The target is the DUF3718 domain-containing protein from Pseudidiomarina.

Target sequence: MLFWGSKSTSALAIVFISFVLMSYTAPSHAQYRANGDDLALLFCSYVQANDSTGFRNALRDLRLRLRDIYPRVRCNGSSMIQFSASSNAYDIGRFIAHSVLIDDLYSSGDIAWVKNQEPTHPIAEVVRARSQAARSDR

Starting nanobody, numbered sequentially along the chain: EVQLVESGGGQVETGGSLRLSCQASGSLSDFYVMAWFRQRPGKEREFVATILQSSGSTTYGSSVKGRFTISRDNAKSTVYLQMNSLKPEDTAVYYCYALKGFVASWGQGTQVTVSS

Co-folded model of the target and the binder:
Amino acid sequence: MLFWGSKSTSALAIVFISFVLMSYTAPSHAQYRANGDDLALLFCSYVQANDSTGFRNALRDLRLRLRDIYPRVRCNGSSMIQFSASSNAYDIGRFIAHSVLIDDLYSSGDIAWVKNQEPTHPIAEVVRARSQAARSDR
Amino acid sequence: EVQLVESGGGQVETGGSLRLSCQASGSLSDFYVMAWFRQRPGKEREFVATILQSSGSTTYGSSVKGRFTISRDNAKSTVYLQMNSLKPEDTAVYYCYALKGFVASWGQGTQVTVSS
């Protein structure tokens, strides 16, 4: 009946339980953000919905240009162009691909991304055409 | 930061309806955007619906379009999500989201469970 002598280790168990409870109550419940950017979730949502009109209206209402958000908005680690492709969001994907600054296409990894896309991919075609035009214009 | 309080969650059978409410601690005119997101068991959070404050323009996720309707009542500082033709796949915690001054505020979530 001295199996209850393991109570001398209950202080360690209490410490472990308190540590687990503190980890379990981490502030993910108090401030929930997908990627730490307050705007990224909103714009990623418009992209996923293939809502080009809603996306443009949101930019206008917030008094933002696409160039103000494109480099810093990542959707599940991808650019908005790449995310539009994985979401089959061809209307908004083509709009963004036409509208993004050429330097941002390079810096966001979109030029590298198109190398792995089908030649006739509706969004990749726009990115390729932009890239080809920029090289021809030297 | 604005406080958002969701209500109207619960258990309902397949094909049923629920109406979620999100009451804001201030005037809705202070927000640029209000939205609903959800997190299904074992899944990442996903977009459900948005409403732009200035235009009233709405946008829906593909899995809910035609079944869910976002709306607002400015006098009550409340945003609604009418959920019709509910499916077991709609079982999730539903979160209210509001954007003010480029700072997002989130509700604590309300559970919706759709039984087969």

Every structure here is predicted, and every verdict on binding is computed from those models rather than measured.

The first candidate puts threonine in place of Ser54, a CDR2 residue that grazes the target's Asp61. With this mutation, the nanobody likely ranks above the starting sequence as a binder, and it becomes the working design. Thr54 also only grazes Asp61, and although the pose shifts, the contacts do not explain the gain.

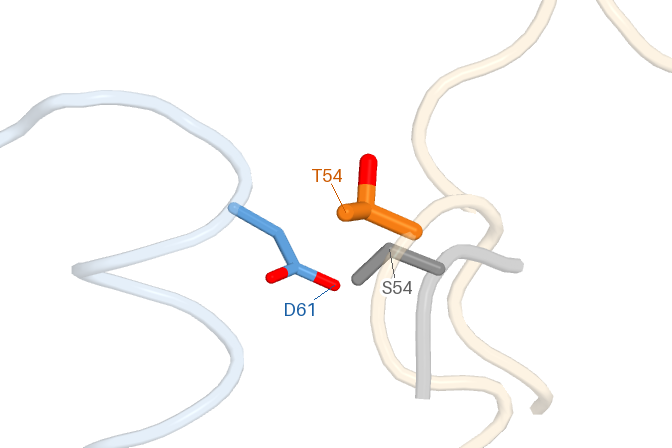
Threonine (orange) in place of Ser54 (gray), beside the target's Asp61 (blue). Dashes in these pictures mark polar contacts in a single prediction; a bond that most other predictions lack is treated as absent in the text.

Next comes tryptophan in place of Phe102, which lies in CDR3 against the target's Leu62 and Leu64. In predicted binding, the advantage goes to the working design. The indole keeps Leu64 but trades Leu62 for the target's Leu39, so the larger ring may sit less comfortably among these leucines in this background.

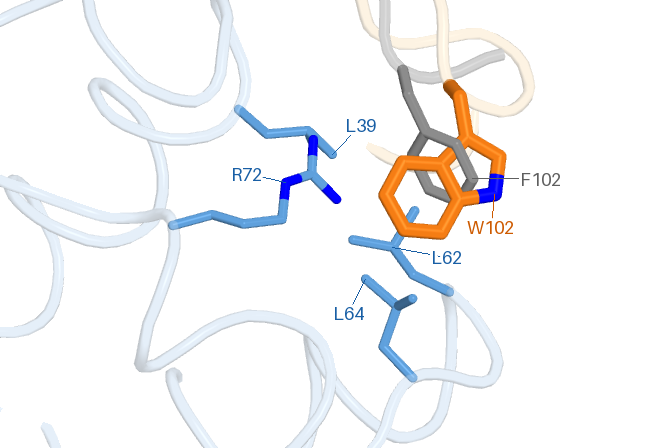
Tryptophan in place of Phe102, with the target's Leu39, Leu62, Leu64 and Arg72.

Arginine in place of Asp30 reverses a charge in CDR1, at a site with no persistent target contact. The target is expected to find this a tighter partner, and the mutation is kept. Arg30 makes no lasting contact either, but the pose adjusts. The binder's Val33 reaches the target's Leu62, its Tyr97 settles against the target's Asp38, and its Phe102 leaves Leu62 for the target's Arg72. The benefit therefore looks indirect.

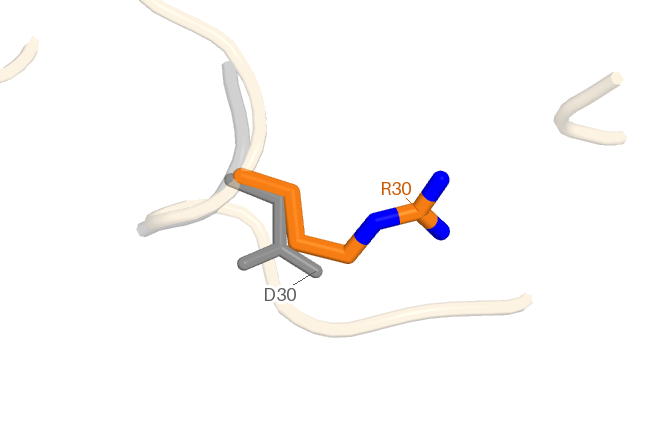
Arginine in place of Asp30, with the earlier binder overlaid on the new pose and no target residue near enough to draw.

Back in CDR2, isoleucine goes in place of Thr54, whose backbone now hydrogen-bonds to the target's Asp61. Modelled recognition of the target is poorer, so threonine stays. Isoleucine leans on Asp61 without that bond, and the recently gained contacts with the target's Leu62 and Arg72 disappear. A purely hydrocarbon side chain is probably a poor neighbour for a carboxylate.

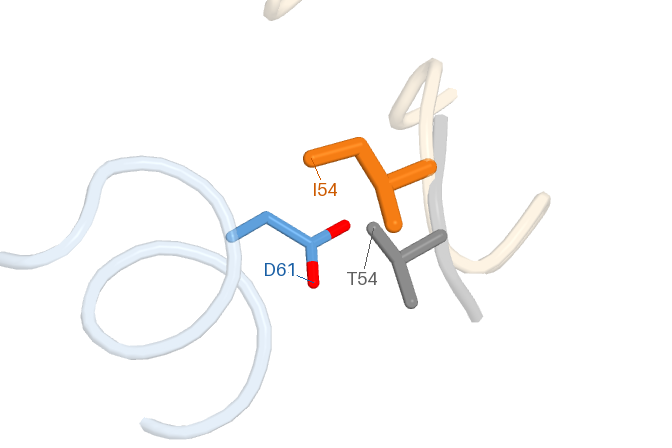
Isoleucine in place of Thr54, next to the target's Asp61.

Leucine in place of Phe102 removes a ring that rests on the target's Leu39, Leu64 and Arg72. With leucine, the nanobody likely ranks below the working design as a binder. Both target leucines remain in contact, but Arg72 does not, which suggests that an aromatic face offers the arginine something a shorter aliphatic group cannot.

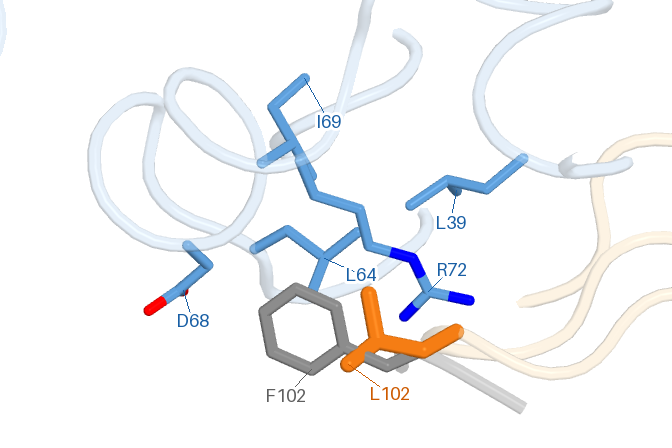
Leucine in place of Phe102, among the target's Leu39, Leu64, Asp68, Ile69 and Arg72.

Another CDR3 candidate has leucine in place of Tyr97, which hydrogen-bonds to the backbone of the target's Asp38 and lies against both Asp38 and Leu42. The computed comparison favors the working design by a wide margin. Leu97 holds no stable contact, the pose moves, and the binder's Leu99 loses the target's Leu62. Leucine presumably lacks both the reach and the hydroxyl this site uses.

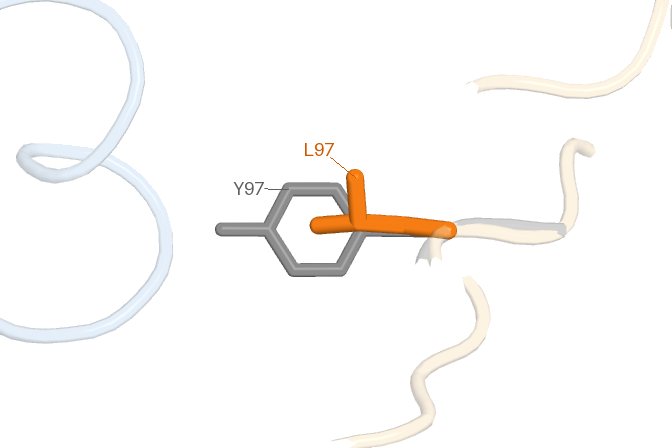
Leucine in place of Tyr97, with the earlier binder overlaid on the new pose and no target residue within drawing range.

Alanine in place of Leu99 trims a CDR3 side chain that nestles against the target's Leu39 and Leu62. The target is predicted to find this a looser partner, and Leu99 stays. Alanine only brushes those leucines, the pose shifts, and the binder's Thr54 loses its backbone bond to the target's Asp61. The likely cost is less buried hydrophobic surface.

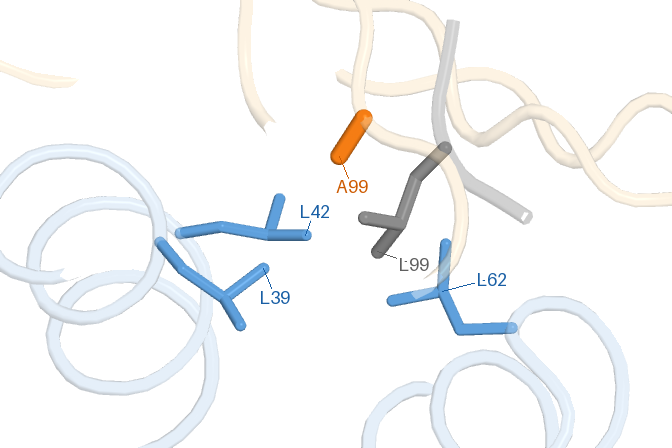
Alanine in place of Leu99, with the target's Leu39, Leu42 and Leu62.

Four mutations then arrive together: histidine in place of Tyr32 and alanine in place of Val33 in CDR1, with tryptophan in place of Phe102 and arginine in place of Val103 in CDR3. Beforehand, Val33 touches the target's Leu42 and Leu62, Phe102 touches its Leu39, Leu64 and Arg72, and the other two have no consistent partner. Predicted recognition is better in this variant, and all four enter the working design.

His32 now meets the target's Leu62, and Trp102 its Leu39 and Arg72, while Ala33 skims its Leu42 and Arg103 its Asp38. In the shifted pose, the binder's Thr50 gains the target's Leu42, and the binder's Ser55 takes over from Thr54 in bonding to the target's Asp61. The binder's Leu99 moves from Leu62 to Asp38, where its Tyr97 loses packing but keeps the hydrogen bond. Tryptophan alone was unfavorable earlier, so context may matter, but no single mutation can take the credit.

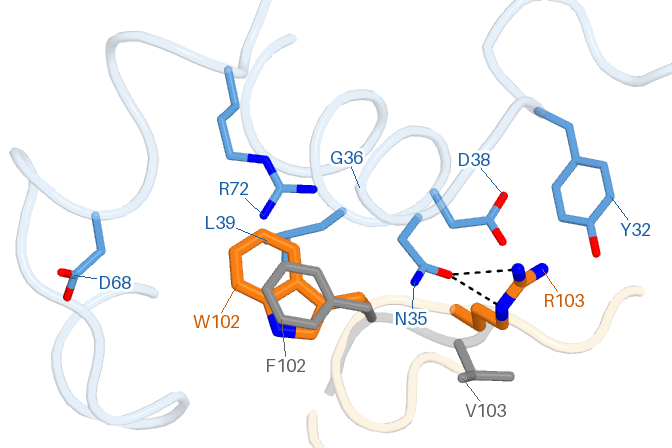
Tryptophan in place of Phe102 and arginine in place of Val103, with the earlier binder overlaid on the new pose, near the target's Asp38, Leu39 and Arg72.

Leucine now goes in place of Trp102, whose indole lies on the target's Leu39 and Arg72. With this mutation, the binder likely ranks below the working design. The pose shifts and only the Leu39 contact survives. Leucine has lost Arg72 in both backgrounds, which strengthens the case for an aromatic ring here.

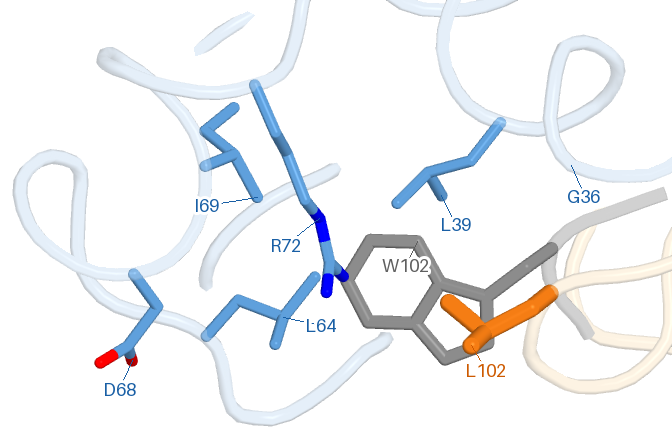
Leucine in place of Trp102, with target residues including Leu39, Leu64 and Arg72.

The next candidate combines tyrosine in place of Ser55, threonine in place of Ser57, asparagine in place of Tyr97 and histidine in place of Trp102. The CDR2 serines hydrogen-bond to the target's Asp61 and Asn57 respectively, Tyr97 bonds to its Asp38 backbone, and Trp102 covers its Leu39 and Arg72. In predicted binding, the working design has a large advantage. The variant cannot be placed reliably, so its contacts are unknown; disturbing so many polar anchors at once may be too much.

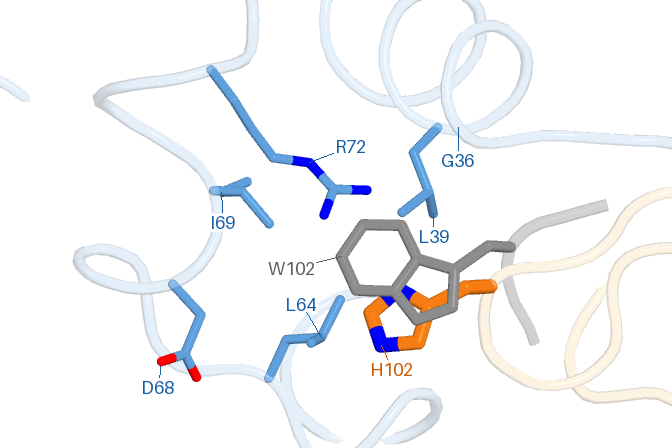
Histidine in place of Trp102, with target residues including Leu39, Asp68 and Arg72.

A set confined to CDR2 has isoleucine in place of Leu52, glutamate in place of Thr54, and serine in place of both Thr58 and Thr59. Leu52 lies across the target's Asn57, Ala58 and Asp61, while Thr54 grazes its Asp61 and Thr58 its Asp51. Thr59 contacts the target's Tyr46 and Asp51, hydrogen-bonding to the latter. The target is expected to find this a far looser partner, and the set is dropped. No trustworthy pose emerges. Glutamate could repel Asp61, but its effect cannot be separated from the others.

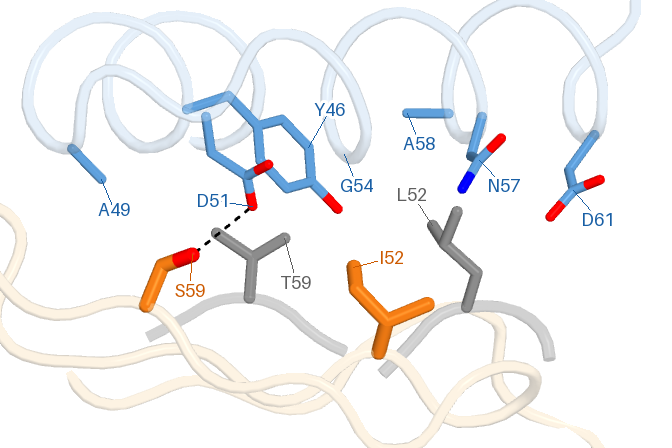
Serine in place of Thr59 and isoleucine in place of Leu52, near the target's Tyr46, Asp51, Asn57, Ala58 and Asp61.

Tryptophan in place of Thr59 changes only the residue that meets the target's Tyr46 and Asp51. Modelled recognition is much poorer than for the working design. The nanobody docks differently, with Trp59 against the target's Leu41 and Cys44. The original site probably suits a small hydroxyl-bearing residue and has no room for an indole.

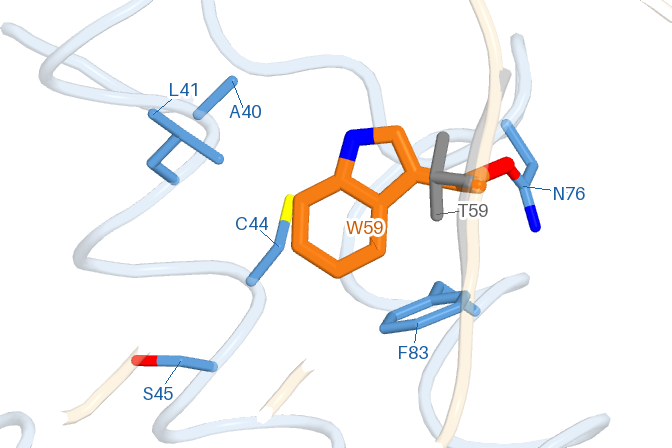
Tryptophan in place of Thr59, with the earlier binder overlaid on the new pose, near the target's Leu41, Cys44 and Ser45.

Isoleucine in place of Leu52 now appears alone, at the position spanning the target's Asn57, Ala58 and Asp61. With it, the binder likely ranks far below the working design. Ile52 retains only Asp61, and as the pose shifts, the binder's Ser55 loses its bonds to that aspartate while its Thr54 gains one. Branching closer to the backbone seems to spoil the fit against this helix, even at the same size.

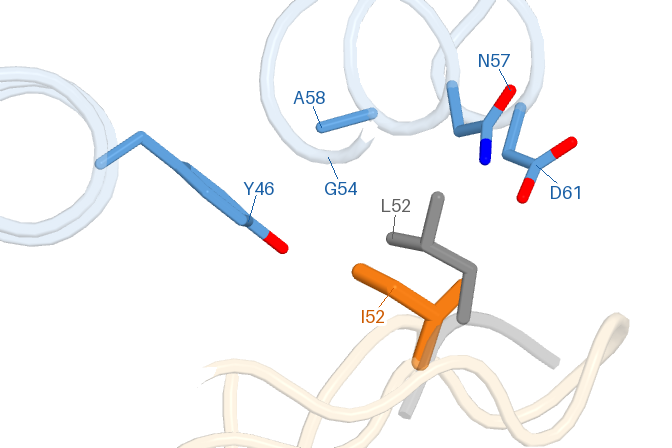
Isoleucine in place of Leu52, with target residues including Asn57, Ala58 and Asp61.

Another combination spans all three loops: valine in place of His32, arginine in place of Thr59, lysine in place of Trp102 and glycine in place of Ala104. On the target, the histidine touches Leu62, the threonine Tyr46 and Asp51, and the tryptophan Leu39 and Arg72, while the alanine contacts Asp38 and bonds to it through its own backbone. The computed advantage lies heavily with the working design. With no dependable pose, the cause is uncertain, though bulk at position 59 and a lysine near Arg72 are both suspects.

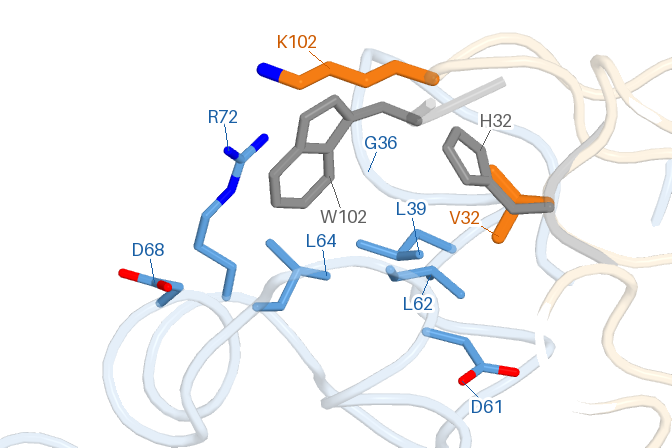
Lysine in place of Trp102 and valine in place of His32, overlaid on the earlier pose, near the target's Leu39, Leu62 and Arg72.

Then come isoleucine in place of Leu28, phenylalanine in place of Met34, serine in place of Thr54 and arginine in place of Lys100. Of these loop residues, only Thr54 reaches the target, lightly, at Asp61. The target is predicted to find this an essentially unchanged partner, and the working design stands. Ser54 rests against Asp61 while the others still make no regular contact, which may explain the tolerance.

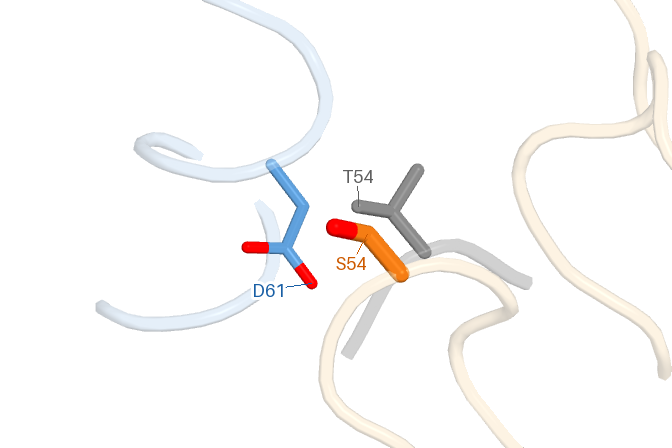
Serine in place of Thr54, beside the target's Asp61.

Tyrosine in place of Arg103 alters a CDR3 residue that just skims the target's Asp38. Predicted recognition is about the same, so arginine stays. Tyr103 lies against the target's Asp37, and the binder's Trp102 gains main-chain hydrogen bonds with the backbone of the target's Asp38 and Leu39. Why these additions bring no clear benefit is not evident.

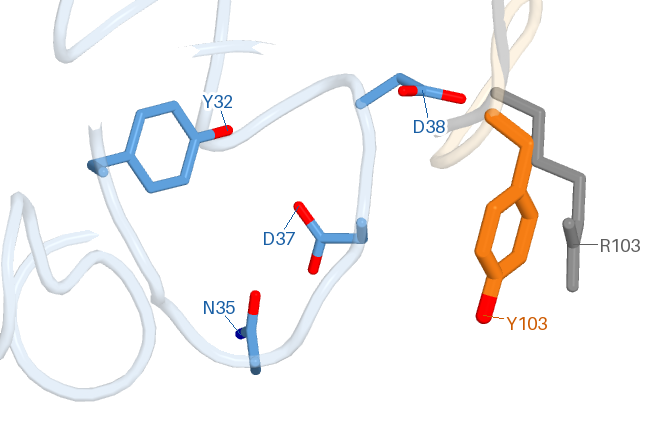
Tyrosine in place of Arg103, with the target's Tyr32, Asn35, Asp37 and Asp38.

Phenylalanine in place of Ala33 enlarges a CDR1 residue in light contact with the target's Leu42. With this mutation, the binder likely ranks far below the working design. The model finds no convincing pose. Since both valine and alanine are accommodated here, the ring is probably too large for the space.

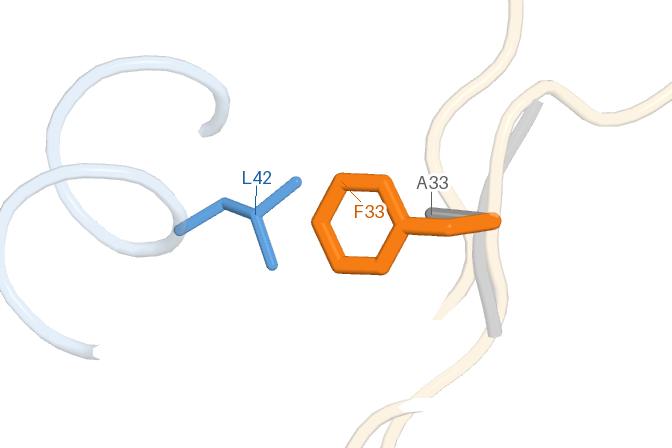
Phenylalanine in place of Ala33, overlaid on the earlier pose, beside the target's Leu42.

The best design overall is thus the working design carrying Arg30, His32, Ala33, Thr54, Trp102 and Arg103. It is predicted to bind far better than the starting nanobody, and its interface is modelled with confidence.

Final sequence: EVQLVESGGGQVETGGSLRLSCQASGSLSRFHAMAWFRQRPGKEREFVATILQTSGSTTYGSSVKGRFTISRDNAKSTVYLQMNSLKPEDTAVYYCYALKGWRASWGQGTQVTVSS

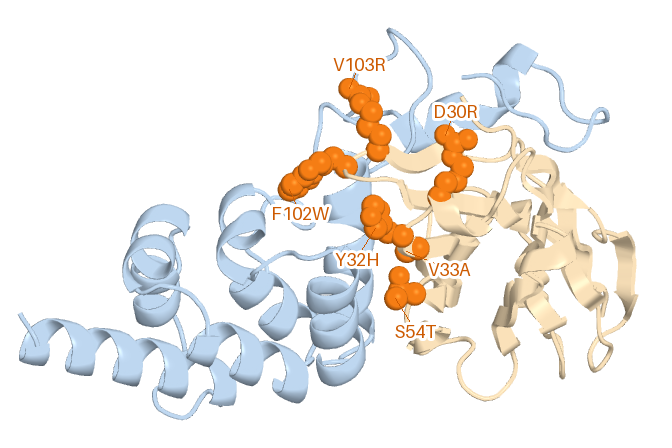
The final complex, with the target pale blue, the binder pale orange and the side chains that differ from the start as orange spheres.

The predictions favor a binder that covers this target's leucines while anchoring to nearby polar groups. In CDR3, that means Tyr97 bonding to the backbone of the target's Asp38, a leucine at 99 against its Leu39, and an aromatic ring at 102 reaching its Leu39 and Arg72. In CDR2, they favor leucine specifically at 52 and a small hydrogen-bonding threonine at 59, facing the target's Tyr46 and Asp51. The binder's Ser55, Ser57 and Ala104 add hydrogen bonds, and its framework Phe37, Phe47 and Trp106 cover the target's Leu41 and Ser45, though none of these is tested alone.

Elsewhere on the binder, the models prefer a small residue at 33, a small polar one at 54 and arginine over aspartate at 30, while 103 accepts arginine or tyrosine. They disfavor large rings at 33 or 59, isoleucine at 52 or 54, and smaller aliphatic replacements at 97, 99 or 102.